# Designing a minibinder against a gp16 family protein

The target was a gp16 family protein from Enterobacteriaceae.

Target sequence: MRANTIKLIHVARRSLGLDDETYRSMLASVVPGKSSCRDMSDAQLNKVLETMKTRGFSPVPRPKPVVPAGIAGKIRTIWTVMHRQGFVTRNDDAAIDAYVRRITRLRNGGEGVAKLVWLRDDHAMAVLETLKKWHMRCMLEHLPGNGLKPTYERTCERYQQLQSK

Starting binder: SREEGRREFGKYFNQLALAPTNKELAKVARETLREIMKKAGKYNEELLEKLASQILEYFKNPDPEAYIKAVDQIEEEFLKLFE

The two are predicted to dock like this:
Amino acid sequence: MRANTIKLIHVARRSLGLDDETYRSMLASVVPGKSSCRDMSDAQLNKVLETMKTRGFSPVPRPKPVVPAGIAGKIRTIWTVMHRQGFVTRNDDAAIDAYVRRITRLRNGGEGVAKLVWLRDDHAMAVLETLKKWHMRCMLEHLPGNGLKPTYERTCERYQQLQSK
Amino acid sequence: SREEGRREFGKYFNQLALAPTNKELAKVARETLREIMKKAGKYNEELLEKLASQILEYFKNPDPEAYIKAVDQIEEEFLKLFE
């Protein structure tokens, strides 16, 4: 059991493409104070493996992603667009991480998630949706009403047309 | 209790964060807060407008880090409704 769990963690590490620094950081975030599987209990090892599964590890063999395709990547893309449009003043990891921590702290009533790259899918979807709404509110301030209920995709399209004139 | 207040503040903030327009944001900020204050038996229109205005200003800020201290201050005032 223990040996099999450790094997799967190493398979997951390779499958997710984690370098040593990222891997050790992930271990320490799951089990504070520990950066090696050899120091962990069976329960802690299972928690590490479940964390890696939520980040996209599958025990079924499949090709590694060429480009990260997670919700975190969508969040970074929207943030970059908002920065280009002038709606946010900074486009660096510290600014994005602060936003993530703010949204997730208020959802769970605790410390929140300190880094975008640590988000699980449920929290990542929540952050993505709040970011889309914020972006939409910013764009709508510059668009005349058209009598229709706004959607994010349509608002982006309308704003892009305004900017190209 | 403060714990109950923190959960209620989180729900309130989440509802605001998902508003699709600034018009809806402003409506939620006032209407939901009014309901919360009335349930707590501490309804005060002046305090409502103060808190709602501070919250709306927070949602307009282009740099979320600049307002972290302000959010903590808003939450502390909100928590007094649950004392």
């Amino acid at each position: 059991m223990r040996a099999n769990t450790i094997k799967l963690i190493h398979v997951a590490r390779r499958s997710l493409g984690l370098d040593d620094e990222t891997y050790r950081s992930m271990l320490a975030s799951v089990v504070p104070g520990k950066s090696s599987c050899r120091d962990m209990s069976d329960a802690q090892l299972n928690k590490v493996l479940e964390t890696m599964k939520t980040r996209g590890f599958s025990p079924v063999p499949r090709p590694k992603p060429v480009v990260p395709a997670g919700i975190a990547g969508k969040i970074r893309t929207i943030w970059t667009v908002m920065h280009r449009q002038g709606f946010v003043t900074r486009n660096d990891d510290a600014a994005i991480d602060a936003y993530v921590r703010r949204i997730t702290r208020l959802r769970n009533g605790g410390e929140g998630v300190a880094k975008l790259v640590w988000l699980r899918d449920d929290h990542a979807m929540a952050v993505l949706e709040t970011l889309k709404k914020w972006h939409m509110r910013c764009m709508l301030e510059h668009l005349p009403g058209n009598g229709l209920k706004p959607t994010y995709e349509r608002t982006c399209e309308r704003y892009q047309q305004l900017q190209s004139k | 209790s403060r714990e109950e207040g923190r959960r209620e503040f989180g729900k309130y903030f989440n509802q605001l964060a998902l508003a699709p327009t600034n018009k809806e944001l402003a409506k939620v900020a006032r209407e939901t807060l009014r309901e919360i204050m009335k349930k707590a038996g501490k309804y005060n229109e002046e305090l409502l407008e103060k808190l709602a205005s501070q919250i709306l200003e927070y949602f307009k800020n282009p740099d979320p880090e600049a307002y972290i201290k302000a959010v903590d201050q808003i939450e502390e005032e909100f928590l007094k409704l649950f004392e």

Everything said here about structures and binding comes from computational prediction, not measurement.

Variant 1. Honestly, N14P with E65Q looked like a large step backward in the prediction. The binder could no longer be placed reliably on the target. Its N14 had only grazed target R107, while E65 had formed a salt bridge with target R90. Proline may have disrupted helix 1, and glutamine removed the bridge's negative charge.

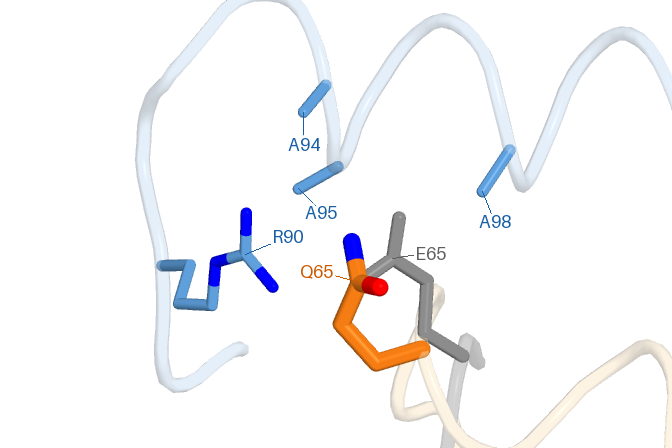
E65Q overlaid on the earlier pose near target R90, A94, A95 and A98, with the old side chain gray, the new one orange and target residues blue. Dashes in these pictures mark polar contacts in a single prediction; the text goes by what most predictions agree on, which may be fewer bonds.

Variant 2. A52S with Y67Q seemed to help predicted binding. Neither position had made steady contact before, and S52 still made none. Q67 in helix 4, however, lay against target R102 and hydrogen-bonded to it, making it the likelier contributor. Binder F59 and P62 also gained backbone hydrogen bonds to target W134 and T89, respectively. This became the working design.

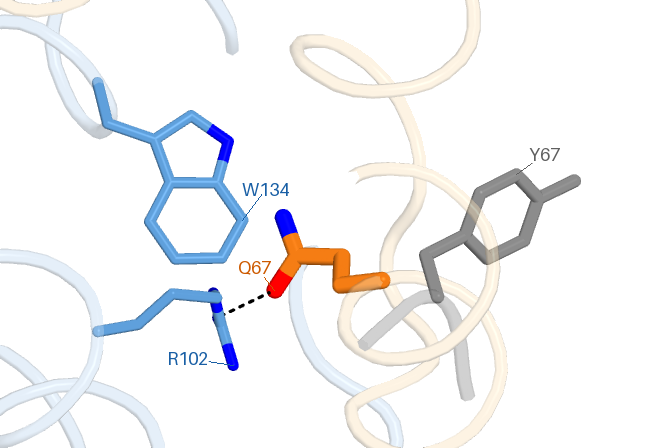
Y67Q beside target R102 and W134.

Variant 3. The binder with N22Y, P64I and I68D was expected to bind more avidly than the working design. In helix 4, I64 nestled against target W79, Y99 and W134, where proline had rested on A95, and D68 turned a faint contact with target R102 into a salt bridge. Y22 in helix 2 stayed against target R137 and E141 but lost a hydrogen bond. Matching hydrophobic to aromatic and acid to base plausibly helped, and all three substitutions were carried forward.

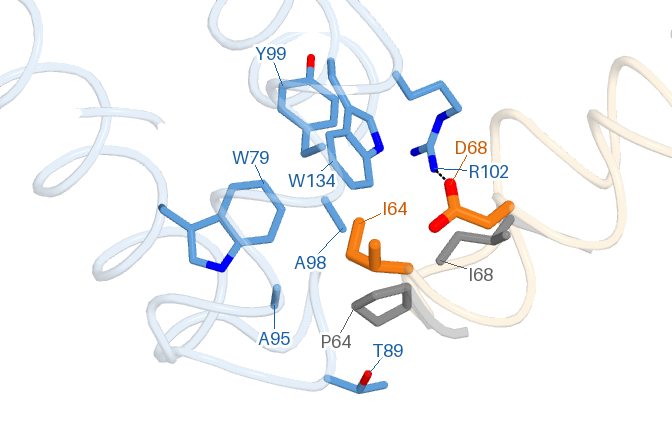
P64I and I68D among target W79, Y99, R102 and W134.

Variant 4. Under L18M, D68I and Q73E, modelled binding was essentially unaffected, and the working design stayed. M18 in helix 1 settled against target T130 and K133, which leucine had only brushed. Position 68 lost its bridge to target R102, but binder D72 gained one to R105, perhaps compensating. Position 73 made no lasting contact either way.

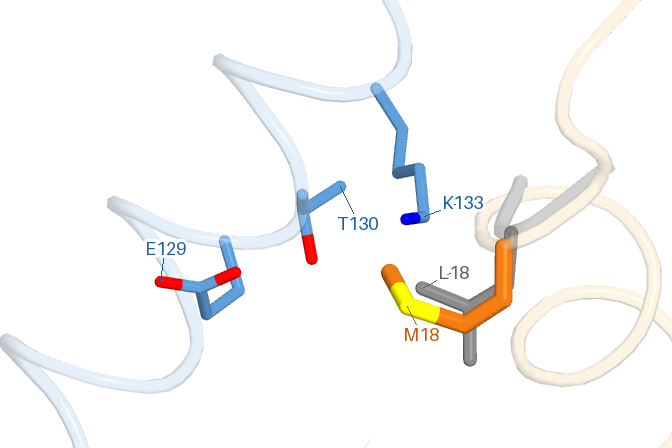
L18M near target E129, T130 and K133.

Variant 5. Consider N14S with L18I. Predicted affinity was neither raised nor lowered appreciably, so neither was kept. Serine gave up N14's hydrogen bond to the backbone of target L106, while isoleucine, like leucine, only skimmed the surface. That hydrogen bond appeared dispensable.

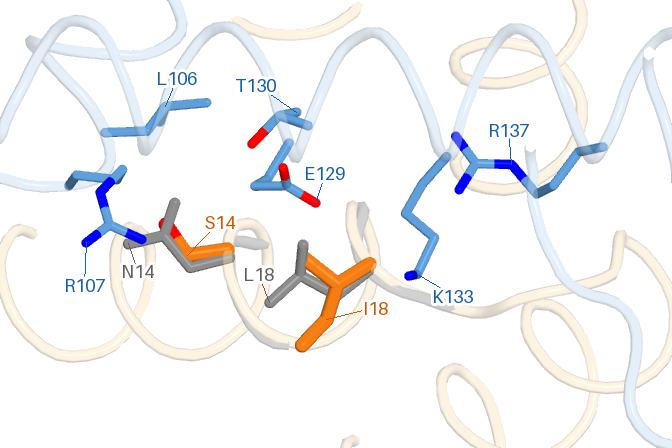
N14S and L18I with target L106, R107, K133 and R137.

Variant 6. For L18M with E65F, the computed verdict was an equivalent binder, and the working design stood. M18 again met target T130 and K133. F65 in helix 4 exchanged the salt bridge for packing against target R90, A94, A95 and A98, apparently without net benefit.

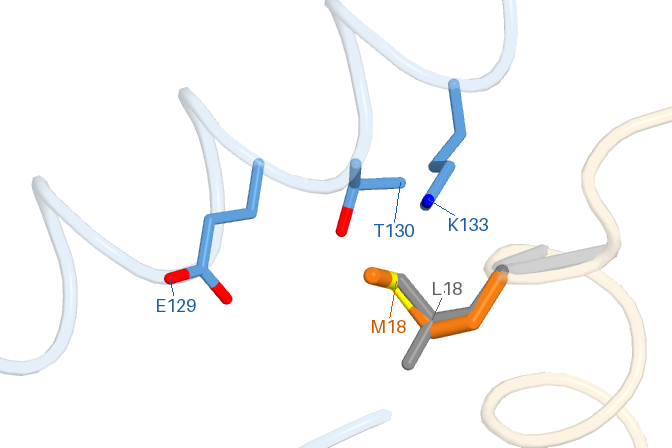
L18M alongside target E129, T130 and K133.

Variant 7. A19M with E65F looked like a wash in the prediction and was not kept. F65 repeated its exchange of charge for packing. Loop residue 19 held its hydrogen bond to target R137 through the backbone, which probably explains why a different side chain was tolerated.

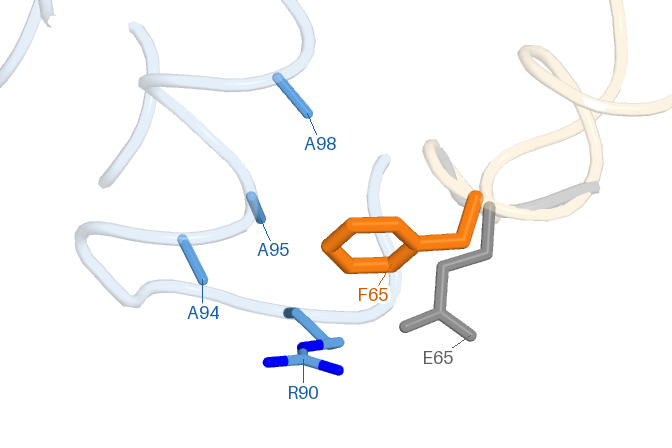
E65F beside target R90, A94, A95 and A98.

Variant 8. Y22H with D68Y seemed to hurt predicted binding and was dropped. H22 added a hydrogen bond to target E141, but binder K60 lost its salt bridge to that residue, and Y68 lost the bridge to target R102. Variant 4 had tolerated losing the latter, so tyrosine's bulk or the changes around E141 may have mattered more.

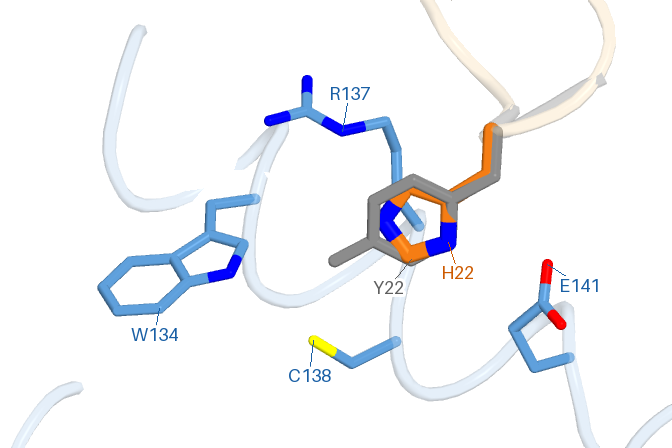
Y22H near target W134, R137, C138 and E141.

Variant 9. The binder with F13R, A17V and P62T was expected to bind far less avidly than the working design. In helix 1, R13 still touched target L106 and V17 kept its backbone bond to target R137. In the loop before helix 4, however, T62 lost proline's packing on target V88 and T89 and its backbone hydrogen bonds to T89, meeting F87 instead. Bridges to target R102 and R105 also vanished. A looser loop, or added positive charge near the target's arginines, could have been responsible.

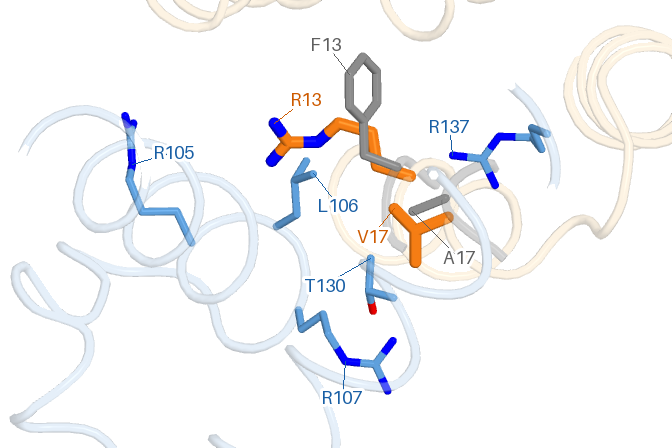
F13R and A17V with target R105, L106, R107 and R137.

Variant 10. Under D63S and I64F, predicted binding was much worse. Loop position 63 remained marginal, but F64 made no stable contact where isoleucine had engaged target W79, Y99 and W134. Binder P62 also lost its backbone pairing with target T89. The ring was probably too bulky for this aromatic patch, although D63S may have contributed.

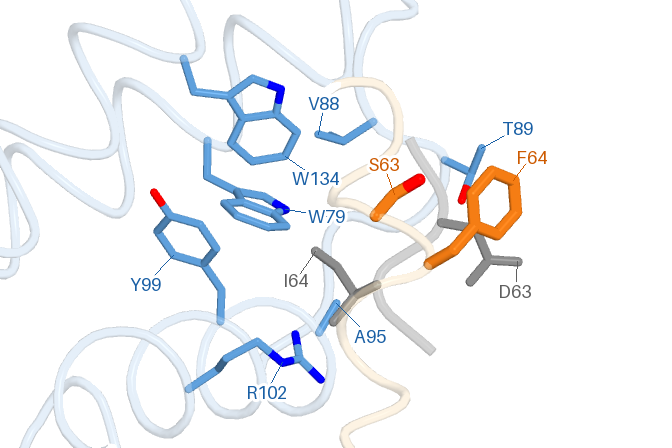
D63S and I64F among target W79, T89, Y99 and W134.

Variant 11. Consider P62N with E65R. Relative to the working design, computed affinity was sharply lowered. N62 touched target F87 and T89 without proline's backbone hydrogen bonds, and R65 put a positive charge beside target R90 in place of a salt bridge. Both lost anchoring and repulsion were plausible causes.

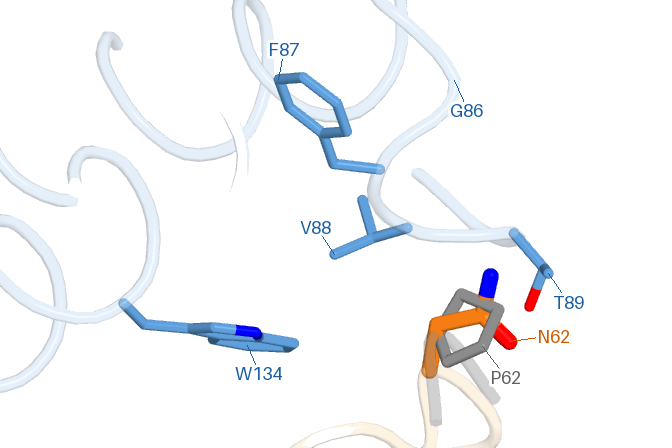
P62N beside target F87, V88 and T89.

Variant 12. For L25Q, P62Y and D68L, the predicted verdict was a severely impaired binder. Q25 in helix 2 loosened its contact with target R137, and Y62 left target V88 and T89 for F87 and C138. L68 lay against target A98 and R102 without a salt bridge, while binder Y58 lost its hold on R102. Replacing P62 was again a suspect, though not an isolated one.

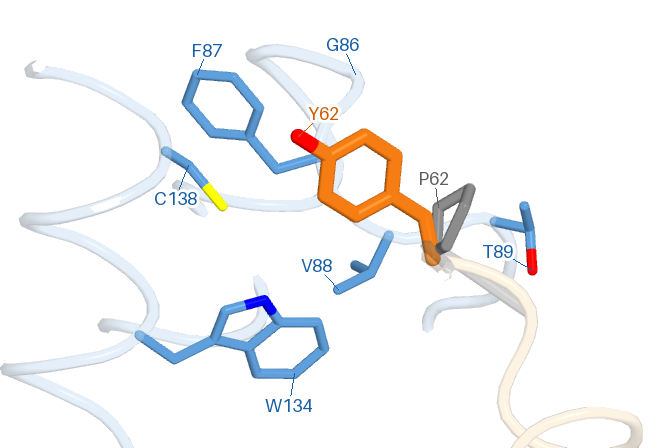
P62Y with target F87, V88, T89 and C138.

Variant 13. Frankly, L25P, Y58F and I64V together looked like a major setback in the modelling. No dependable pose emerged, so contacts could not explain it. Proline may have distorted helix 2 where leucine had met target R137. F58 in helix 3 also lacked the hydroxyl for bonding to target R102, and V64 offered less side chain to the aromatic patch.

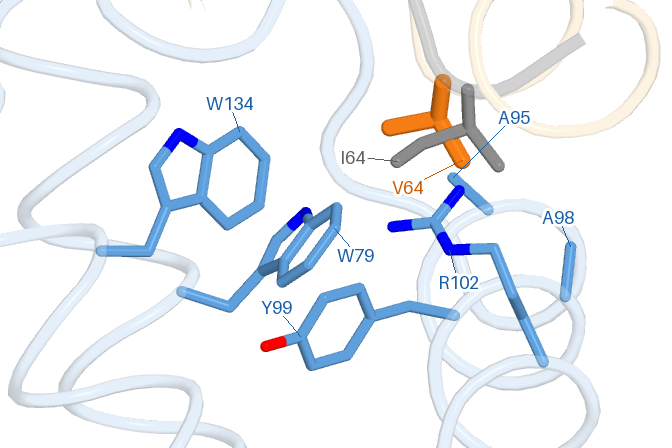
I64V near target W79, Y99 and W134.

Variant 14. F13H, A19Y and E65L together seemed not to matter for predicted binding, and none was retained. H13 still leaned on target L106, and Y19 preserved the backbone bond to target R137. L65 gave up the bridge to target R90, again suggesting it was optional, though binder D72 gained one to R105.

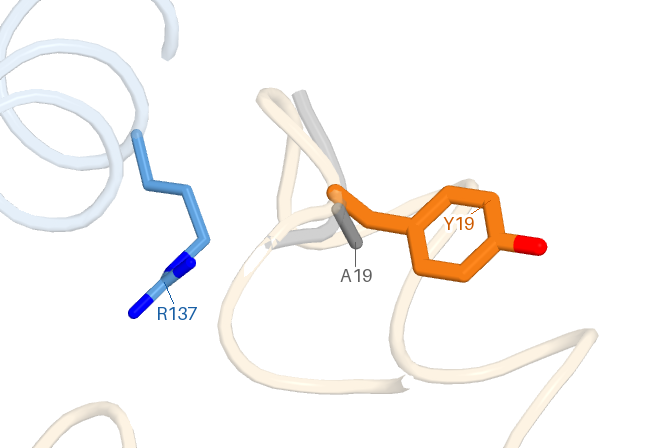
A19Y beside target R137.

Variant 15. The binder with E65L, Q67N and E75K was predicted to bind far more weakly than the working design. The shorter N67 lost the hydrogen bond to target R102, and K75 reversed a charge that had paired with target R105. The pose shifted, taking L65 to target W134 and breaking P62's backbone pairing with target T89. Since variant 14 had tolerated E65L, the other substitutions were likelier causes.

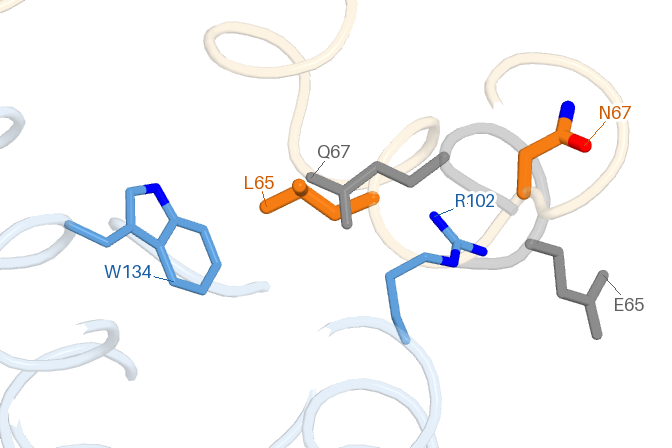
E65L and Q67N near target R102 and W134, with the earlier binder overlaid on the new pose.

Variant 16. Under P62L, I64M and V71Q, modelled binding was worse. L62 moved onto target Y99 and W134, M64 left that patch, and binder D63 took over contact with target V88 and T89, suggesting that the loop had slipped. Q71 in helix 4 only brushed target R102, where valine had packed, and binder Y58 and Q67 lost their hydrogen bonds to that arginine.

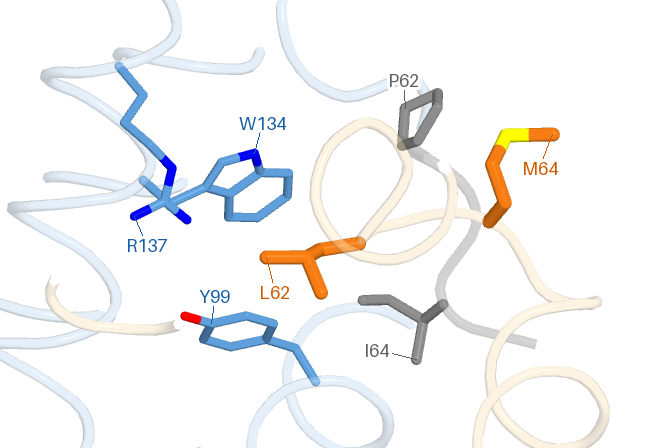
P62L and I64M near target Y99, W134 and R137, with the earlier binder overlaid on the new pose.

The best design overall was variant 3, carrying N22Y, A52S, P64I, Y67Q and I68D. It was predicted to bind far better than the starting binder, with a confidently modelled interface.

Final binder: SREEGRREFGKYFNQLALAPTYKELAKVARETLREIMKKAGKYNEELLEKLSSQILEYFKNPDIEAQDKAVDQIEEEFLKLFE

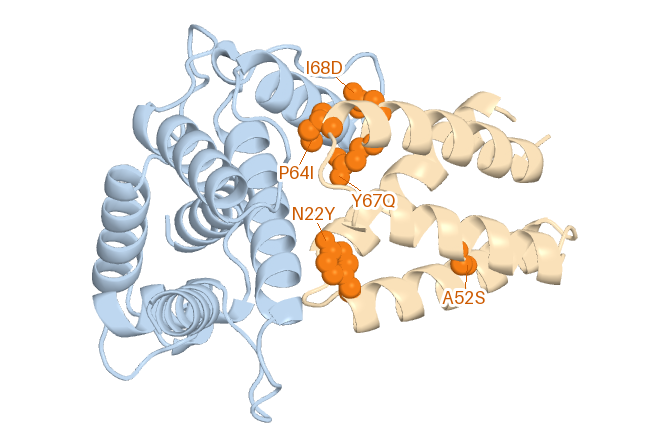
The final complex, with the target pale blue, the binder pale orange and side chains that differ from the start as orange spheres.

For this target, the predictions favor proline at binder position 62, with its backbone bonded to target T89, and a medium-sized hydrophobic residue such as isoleucine at 64, against target W79, Y99 and W134. They also favor hydrogen-bonding and acidic partners for the target's arginines: Y58, Q67 and D68 around R102, supported by V71, and E75 facing R105. Binder F9 and F13 cover target L106, while Y22 and L25 lie along target R137. Binder positions 18 and 19 appear permissive, and 65 accepts hydrophobic residues as well as glutamate.

Because substitutions came in groups, individual roles remain inferences. With that caveat, the predictions argue against replacing P62, putting a bulky ring at 64, shortening Q67, introducing proline within helices 1 or 2, or bringing positive charge near target R90 and R105.